Our target is an FH2 domain-containing protein from Heteroderinae, and the sequence we are using may be just one domain of it: MFCCGLLDKSELPDHLASALPADVVASINTLLGNKSLSREQKAQQIDDILKTVPDEVLEKLPEPPHFAQLPTEVKDHLKQMRRDCKHKSIAEKKEAFKAYLGTLPPEQQAILMKEMK

The site is mostly helical, with exposed prolines and several charged side chains. Facing it is an antibody Fv, with a heavy chain (HC) and a light chain (LC): VH: EVQLVQSGAEVKKPGSSVKVSCKASGGIFRNFVFSWVRQAPGQGLEWMGAILPYYDKTNYAQKFQGRVTITADESTSTAYMELSSLRSEDTAVYYCARELIPEGAFDYWGQGTLVTVSS VL: NFMLTQPHSVSESPGKTVTISCTRSSGSIDDNDVQWYQQRPGSAPTTVIYEDFGLPSGVPDRFSGSIDSSSNSASLTISGLKTEDEADYYCQSYDDSTKYVVFGGGTKLTVL

The two are predicted to dock like this:
């Protein structure tokens, strides 16, 4: 799930940039730095780029801070959701994510909302 | 399908109390924050307070502290708001609204409950 | 704590664009997300913008939200105005220090 916090940055954080293919990083950083794109436009174009990245690469990305507080089953569910929803629209992905959040205790909801932003 | 259904309109005398219910369907009730928001005739929205049923934790706007009590019953998936020592300026439509986390948007609103306080 | 100030009313013709402002009195507009609600007469409010810019499913993309840090304000912009857009609009944010929900005073949009 794209989050608003990443879309506010001008480039990917170093820990993410070092774990993705260089051409993917360059493409995403170009979009993040483009002030003429809306947040919705940036989110859509970044989603299109990430669809081209193999699942095994995405699954090896460093976990966000505080993810250690989440049960393994929650992390596994999110991984499966990303695979299942990869080619769905951003609106469908957001709806699925919010539906899943509602099944979790409030502390876990808060972690996911902040870390996935 | 998420739905918030509120109890019906009430007419109350000054000095009495009113208790409005908000039955939630869809989703796991205890995992959401339920807020109460009122709107006097011709006026704007005014937040009164909220409950997170998971922890039975409430927060009340200072204006209503001491007069408002917000509760939740997980067995019926129902939130309640009770306002005591009613005055004519408490005449308003009372809404319940749900949010996914304490700092999120209200994603669903009840239909509203008109409470009229008149002598 | 802070207040959110909106114009009391705005009006514009069908097909045109209107912008409704929401100015935060103290602290930064950037501190918390801003939501926008539409309320037609006799109806409960519905969300038209969440998290500053987000568009709920079913809300037309002619609705958009924006933030201006220099004026400490949020804005709701409605392009291609339709008569059905005639409603009251409220901005809302959250006060972290008190954990209170804060609403703007509301803006009546008239489409003439």
């Amino acid at each position: 799930m794209f989050c608003c916090g990443l879309l506010d940055k001008s480039e990917l954080p170093d820990h993410l940039a070092s774990a993705l293919p260089a051409d993917v990083v360059a493409s995403i950083n170009t979009l993040l730095g483009n002030k003429s794109l809306s947040r919705e436009q940036k989110a859509q174009q970044i989603d299109d780029i990430l669809k081209t990245v193999p699942d095994e690469v995405l699954e090896k990305l460093p976990e966000p801070p505080h993810f250690a507080q989440l049960p393994t089953e929650v992390k596994d569910h999110l991984k499966q959701m990303r695979r299942d929803c990869k080619h769905k629209s951003i609106a469908e992905k957001k709806e699925a994510f919010k539906a899943y959040l509602g099944t979790l205790p409030p502390e876990q909801q808060a972690i996911l909302m902040k870390e996935m932003k | 399908e998420v739905q918030l259904v509120q109890s019906g309109a009430e007419v109350k005398k000054p000095g009495s109390s009113v208790k409005v219910s908000c039955k939630a369907s869809g989703g796991i009730f205890r995992n959401f924050v339920f807020s109460w928001v009122r709107q006097a005739p011709g006026q704007g929205l005014e937040w009164m307070g909220a409950i997170l049923p998971y922890y039975d934790k409430t927060n009340y706007a200072q204006k209503f502290q001491g007069r408002v009590t917000i509760t939740a019953d997980e067995s019926t998936s129902t939130a309640y708001m009770e306002l005591s020592s009613l005055r004519s300026e408490d005449t308003a439509v009372y809404y319940c609204a749900r949010e996914l986390i304490p700092e999120g948007a209200f994603d669903y609103w009840g239909q509203g409950t008109l409470v009229t306080v008149s002598s | 704590n802070f207040m959110l100030t909106q114009p009391h009313s705005v009006s514009e013709s069908p097909g045109k664009t209107v912008t409704i402002s929401c100015t935060r009195s103290s602290g930064s507009i950037d501190d918390n997300d801003v939501q926008w609600y539409q309320q037609r007469p006799g109806s409960a409010p519905t969300t038209v913008i969440y998290e500053d810019f987000g568009l709920p499913s079913g809300v037309p993309d002619r609705f958009s939200g924006s933030i201006d840090s220099s004026s400490n304000s949020a804005s709701l912009t409605i392009s291609g105005l339709k008569t059905e857009d005639e409603a009251d609009y409220y901005c809302q944010s959250y006060d972290d220090s008190t954990k209170y929900v804060v609403f703007g005073g509301g803006t009546k949009l008239t489409v003439l």

The structures and outcomes here are all predictions, not laboratory measurements. Numbering runs sequentially along each chain, without an antibody scheme, and residues with no HC or LC label belong to the target.

At the outset, the HC loops cover the target from K98 to M113, including the turn at L104 and P105, while the LC reaches R39 and K117. We compare each variant with the baseline, meaning the best design so far.

## HC unchanged, LC E51L and F53Q

We begin in CDR-L2 with LC E51L and LC F53Q, and the variant ranks worse. In the baseline, LC E51 grazes K98 and M113, and LC F53 rests against R39. The variant cannot be placed reliably on the target. Losing either a charge near lysine or a ring against arginine could be responsible.

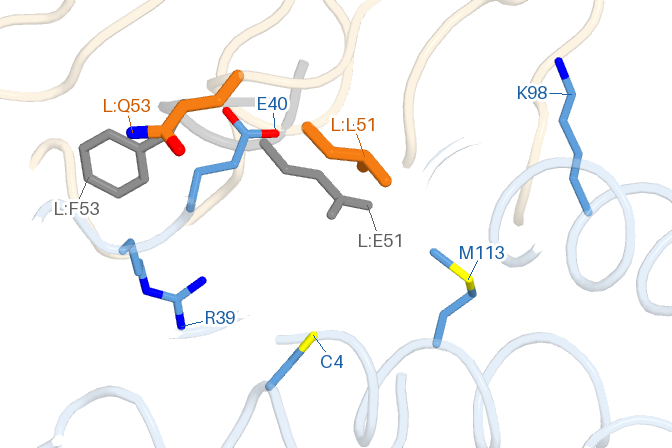
LC E51L and F53Q near target R39, K98 and M113, with old side chains gray, new ones orange and target residues blue. Each close-up shows one of several predicted models, with close polar atoms joined by dashes; some don't hold up in repeat predictions, and the text doesn't count them.

## LC Y50R

The framework substitution LC Y50R ranks far worse. The tyrosine lightly brushes K94 and K98, and with arginine no dependable pose emerges. A positive charge beside two lysines suggests repulsion.

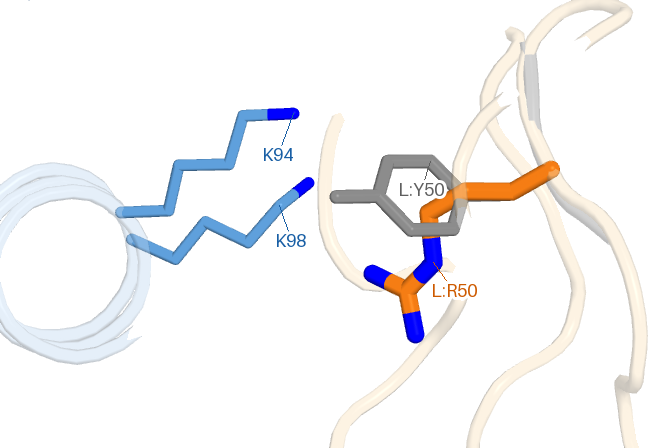
LC Y50R beside target K94 and K98, with the variant overlaid on the baseline pose.

## HC N31M

With HC N31M, in CDR-H1, we expect a much weaker binder. The asparagine side chain hydrogen-bonds to the backbone of G102 and L104, while its own backbone bonds to Q109. Methionine has no side-chain amide to offer, which probably explains why its binding position is uncertain.

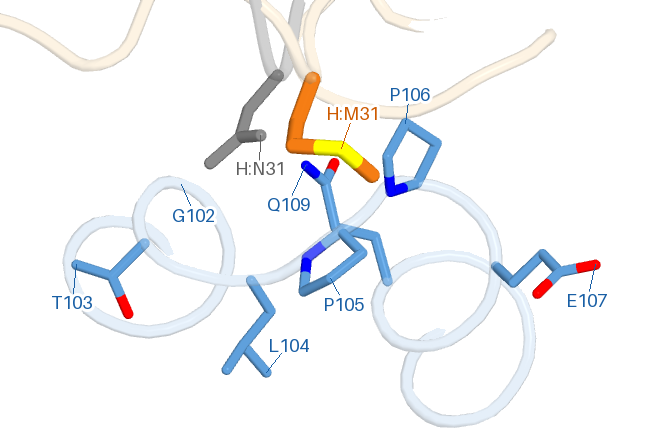
HC N31M overlaid on the baseline pose, near target G102, L104 and Q109.

## HC L52N

Moving to CDR-H2, HC L52N ranks far worse. Leucine sits against P106, and the asparagine variant has no convincing pose. A proline ring offers a nonpolar surface, so an amide here would presumably give up water and get little back.

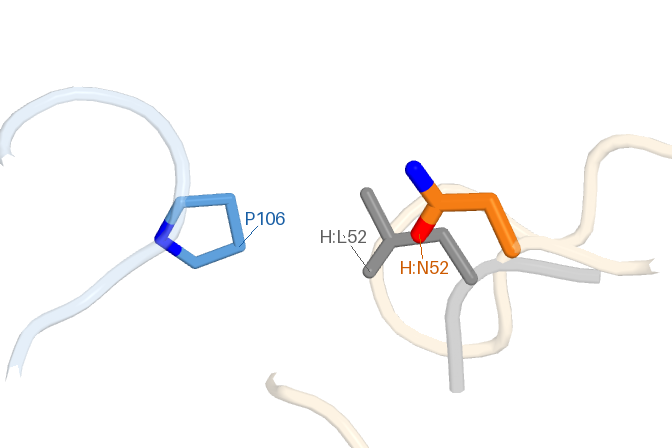
HC L52N next to target P106.

## HC N31D and LC F53H

Pairing HC N31D with LC F53H gives a much worse ranking. Aspartate resembles asparagine in shape, but cannot donate hydrogen bonds to the backbone at G102 and L104. Histidine offers R39 a smaller, more polar ring than phenylalanine does. Either could hurt, and we have no trustworthy complex to inspect.

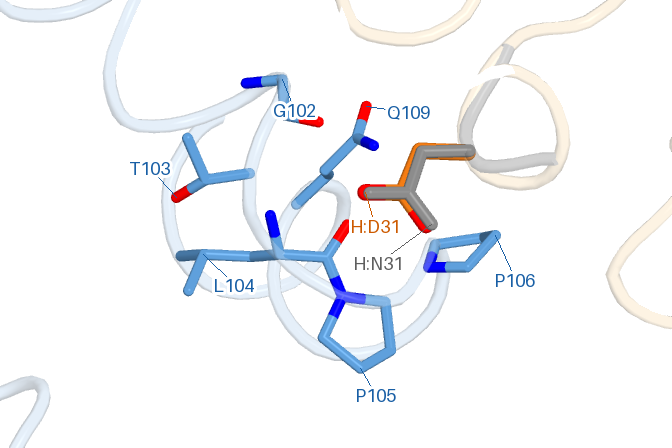
HC N31D near target G102, L104 and Q109, superimposed on the baseline pose.

## HC Y54N and LC F53D

The variant carrying HC Y54N and LC F53D is expected to be a far weaker binder. Two aromatic contacts are replaced at once, CDR-H2's against P105 and P106 and CDR-L2's against R39. Aspartate could in principle pair with that arginine, but no reliable pose supports the idea.

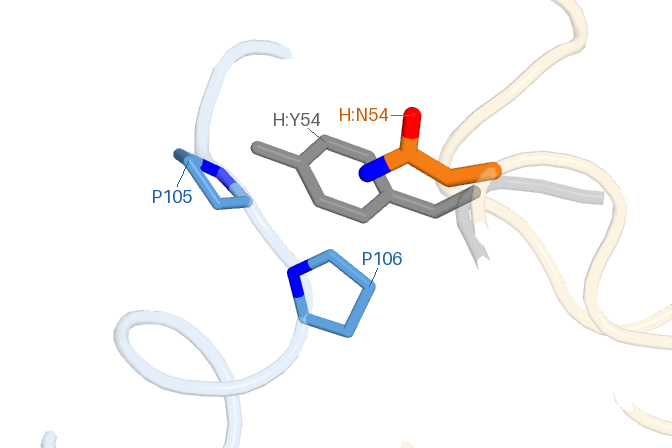
HC Y54N by target P105 and P106, superimposed on the baseline pose.

## HC I28L and F32L

Back in CDR-H1, HC I28L and HC F32L together rank far worse. The original residues lie against T103 and G102 respectively, and the new contacts cannot be assigned with confidence. Both positions stay hydrophobic, so shape probably matters at one or both. A flat ring, for instance, can lie close over a glycine.

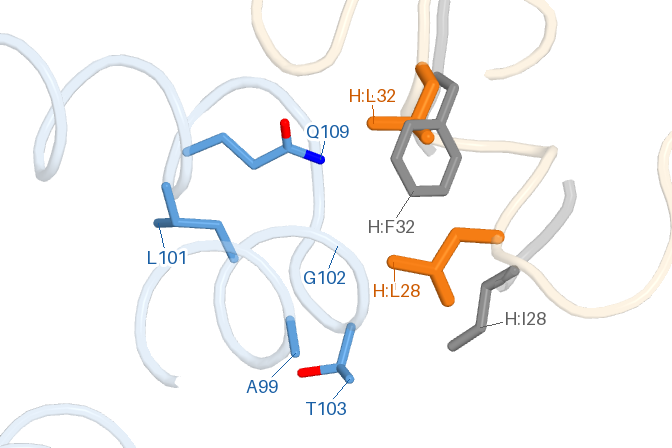
HC I28L and F32L overlaid on the baseline pose, around target G102 and T103.

## HC N31Y

Next comes HC N31Y, which ranks much worse. Its placement on the target is unresolved. Tyrosine can hydrogen-bond, but its hydroxyl sits beyond a bulky ring, probably too far out to replace asparagine's bonds to G102 and L104.

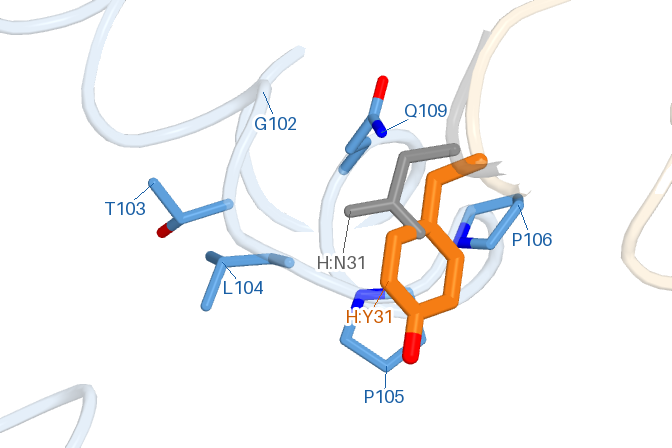
HC N31Y set onto the baseline pose, with target G102, L104 and Q109.

## HC I101F and D107F

For HC I101F with HC D107F, both in CDR-H3, the expectation is a far weaker binder. The isoleucine packs against Q109 and M113, whereas the aspartate makes no lasting target contact. No clear pose survives. Two added rings and a lost charge might reshape the loop, though we cannot divide the blame.

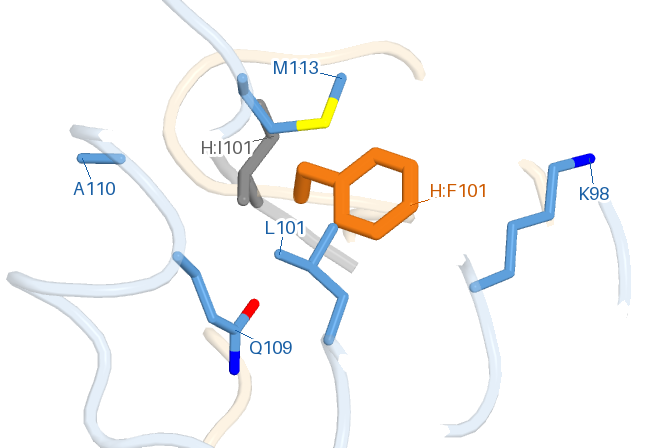
HC I101F among target K98, L101, Q109, A110 and M113.

## HC V33A and LC F53W

Combining HC V33A with LC F53W gives a variant that ranks better. HC position 33, in CDR-H1, has no persistent target contact before or after. The pose shifts, and where LC F53 met R39, LC W53 lies against K94, F97, K98, L101 and M113, with its backbone hydrogen-bonded to K94.

The broad indole plausibly suits these hydrophobic residues and lysine stems, although the alanine may contribute indirectly. Both substitutions enter the baseline.

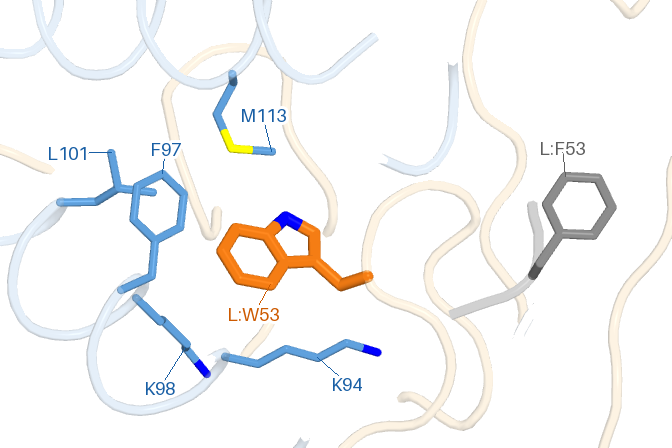
LC F53W with target K94, F97, K98, L101 and M113, the old binder overlaid on the new pose.

## HC N31L

On this baseline, HC N31L ranks far worse. Leucine is near asparagine's size, but its side chain cannot bond to G102 or L104, and the pose becomes uncertain. Taken with methionine, aspartate and tyrosine, this points to a need for a short, neutral amide.

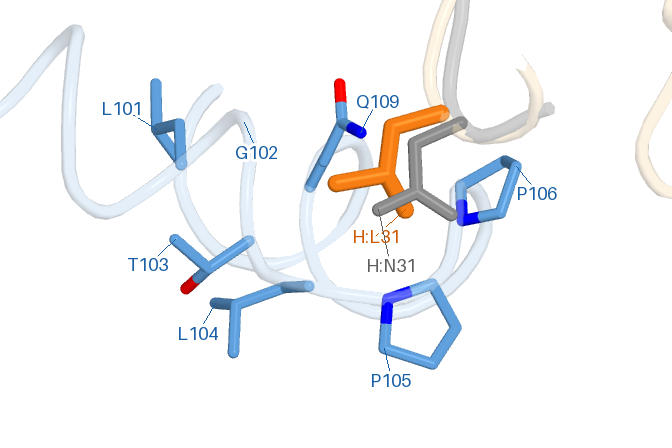
HC N31L near target G102, L104 and Q109, set onto the baseline pose.

## LC L55R

In CDR-L2, LC L55R is expected to make a stronger binder. Leucine only skims E40, while arginine forms a salt bridge with it, a likely source of the gain.

The pose shifts again. HC L100 gains contact with target L101, and HC I101 gains contact with P106 and a backbone hydrogen bond to Q109. LC W53 gives up its bond to K94 and its packing with F97 and K98. We carry the arginine forward.

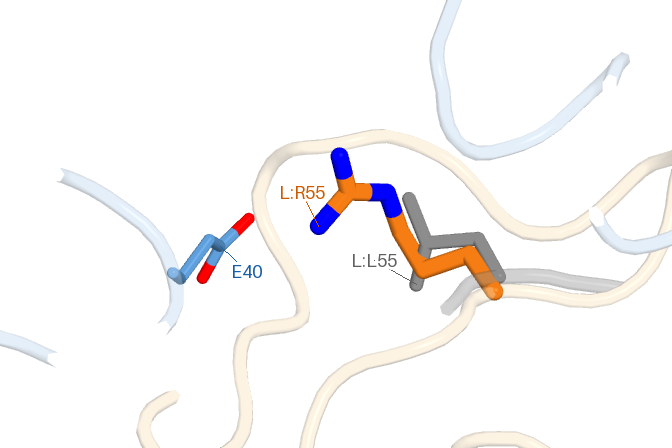
LC L55R and target E40, with the old binder superimposed on the new pose.

## LC P56A and S57D

Further along CDR-L2, LC P56A with LC S57D ranks worse. Both original residues lightly touch E95. Alanine makes no stable contact, and aspartate brings a negative charge close to that glutamate, which is probably unfavorable. HC I101 also loses its P106 contact and its bond to Q109.

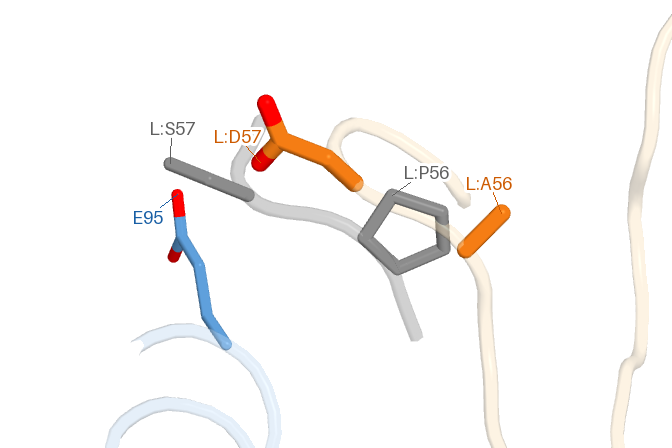
LC P56A and S57D beside target E95.

## LC P56F

On its own, LC P56F gives what we expect to be a weaker binder. Proline's slight contact with E95 disappears, and phenylalanine finds no steady partner. LC Y50 loses a hydrogen bond to E95, and LC W53 trades I90 for L7. Proline's restricted backbone may help position this loop.

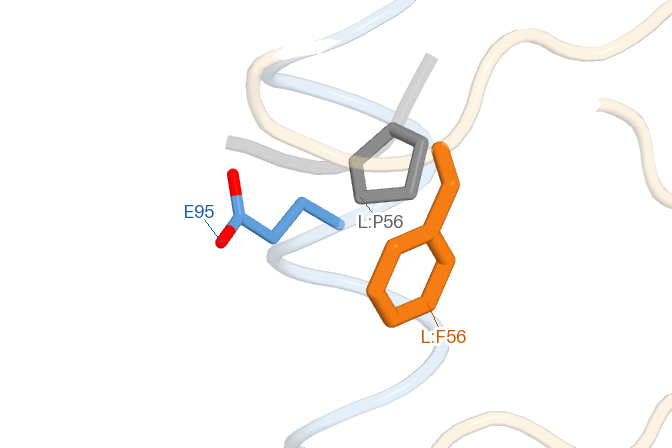
LC P56F near target E95.

## HC F32R

Returning to CDR-H1, HC F32R ranks worse. Arginine keeps the contact with G102 and adds a hydrogen bond to the K98 backbone, while HC Y55 gains one to E107. But HC L100 loses target L101, and HC I101 loses its P106 contact and Q109 bond. The cost to CDR-H3 seems to outweigh the new bonds.

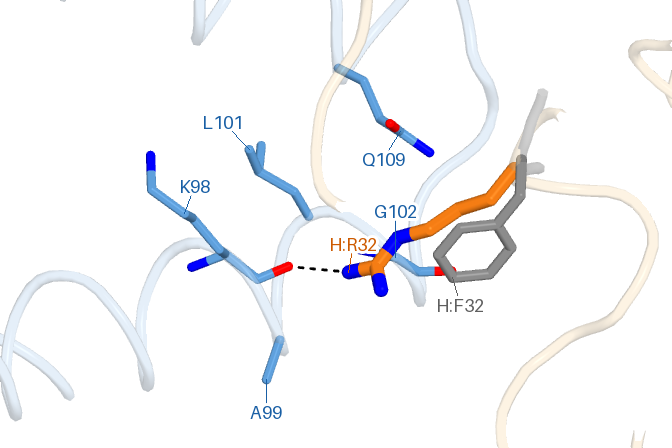
HC F32R with target K98, L101, G102 and Q109.

## HC L52F and LC E51D

Together, HC L52F and LC E51D rank far worse. The aspartate keeps glutamate's salt bridges to K94 and K98 and adds packing against K94. Phenylalanine, however, loses leucine's contact with P106, and HC I101 loses its bond to Q109. Suspicion falls on the HC substitution, though this pair does not isolate it.

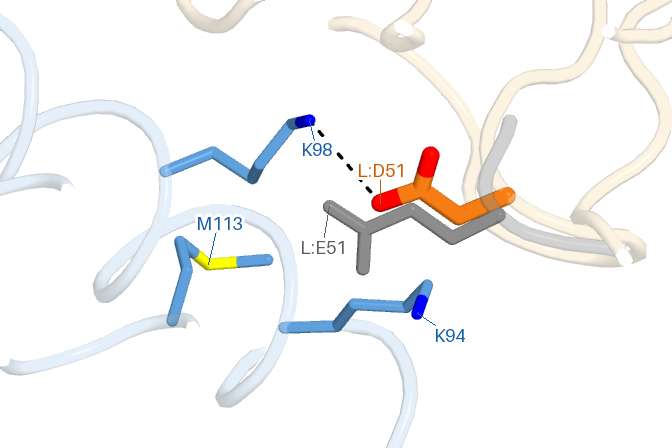
LC E51D with target K94, K98 and M113.

## HC I101F and LC G54I

Now HC I101F is paired with LC G54I, and the variant ranks better. In CDR-L2, glycine hardly reaches K94, whereas isoleucine packs against both A91 and K94. HC F101 keeps the backbone bond to Q109 but drops the P106 contact. LC Y50 loses its K94 contact and E95 bond, and LC E51 its bridge to K98.

The new nonpolar packing may repay those losses, but neither substitution is tested alone. Both are kept.

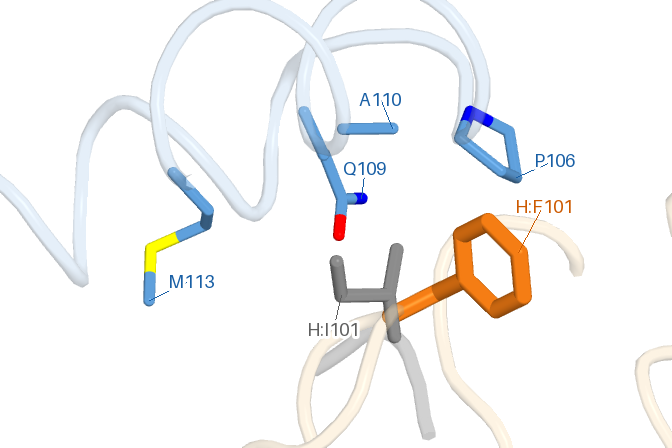
HC I101F near target P106, Q109, A110 and M113.

## The resulting design

That variant is our best overall, and it ranks far better than the start. It carries HC V33A and HC I101F, plus LC F53W, LC G54I and LC L55R: VH: EVQLVQSGAEVKKPGSSVKVSCKASGGIFRNFAFSWVRQAPGQGLEWMGAILPYYDKTNYAQKFQGRVTITADESTSTAYMELSSLRSEDTAVYYCARELFPEGAFDYWGQGTLVTVSS VL: NFMLTQPHSVSESPGKTVTISCTRSSGSIDDNDVQWYQQRPGSAPTTVIYEDWIRPSGVPDRFSGSIDSSSNSASLTISGLKTEDEADYYCQSYDDSTKYVVFGGGTKLTVL

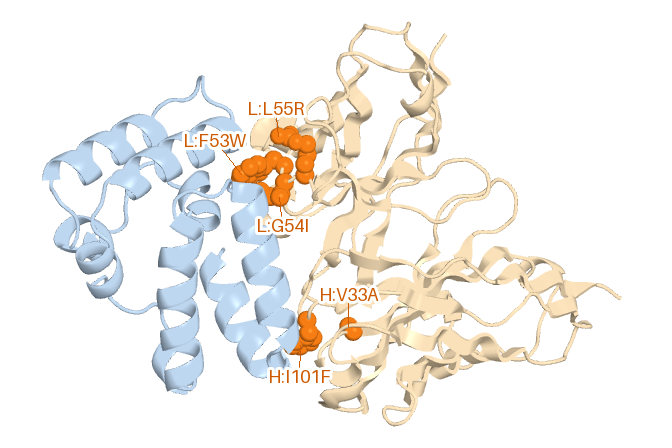
The whole final complex, with the target pale blue, the binder pale orange and side chains that differ from the start as orange spheres.

So what does this target want? In the final, confidently modelled interface, the HC holds the region around the turn. The predictions favor asparagine at HC 31, bonding to the target backbone, flanked by HC I28 on T103 and HC F32 on G102. HC L52, HC Y54 and HC Y55 supply nonpolar and aromatic surfaces for the prolines. In CDR-H3, HC L100 meets K98 and target L101, HC P102 meets A110, and the backbone at HC 101 bonds to Q109 with either isoleucine or phenylalanine.

On the LC, the predictions favor hydrophobic bulk surrounded by complementary charges. LC W53 ends up against E40, A43 and I90, LC I54 against A91 and K94, and LC Y50 against K98. LC R55 pairs with E40, LC E51 with K94, and LC D30 and LC D52 with R39.

They argue against replacing HC N31 or HC L52, and against arginine at HC 32 or LC 50. They also favor keeping LC P56 and, more tentatively, keeping negative charge at LC 57 away from E95.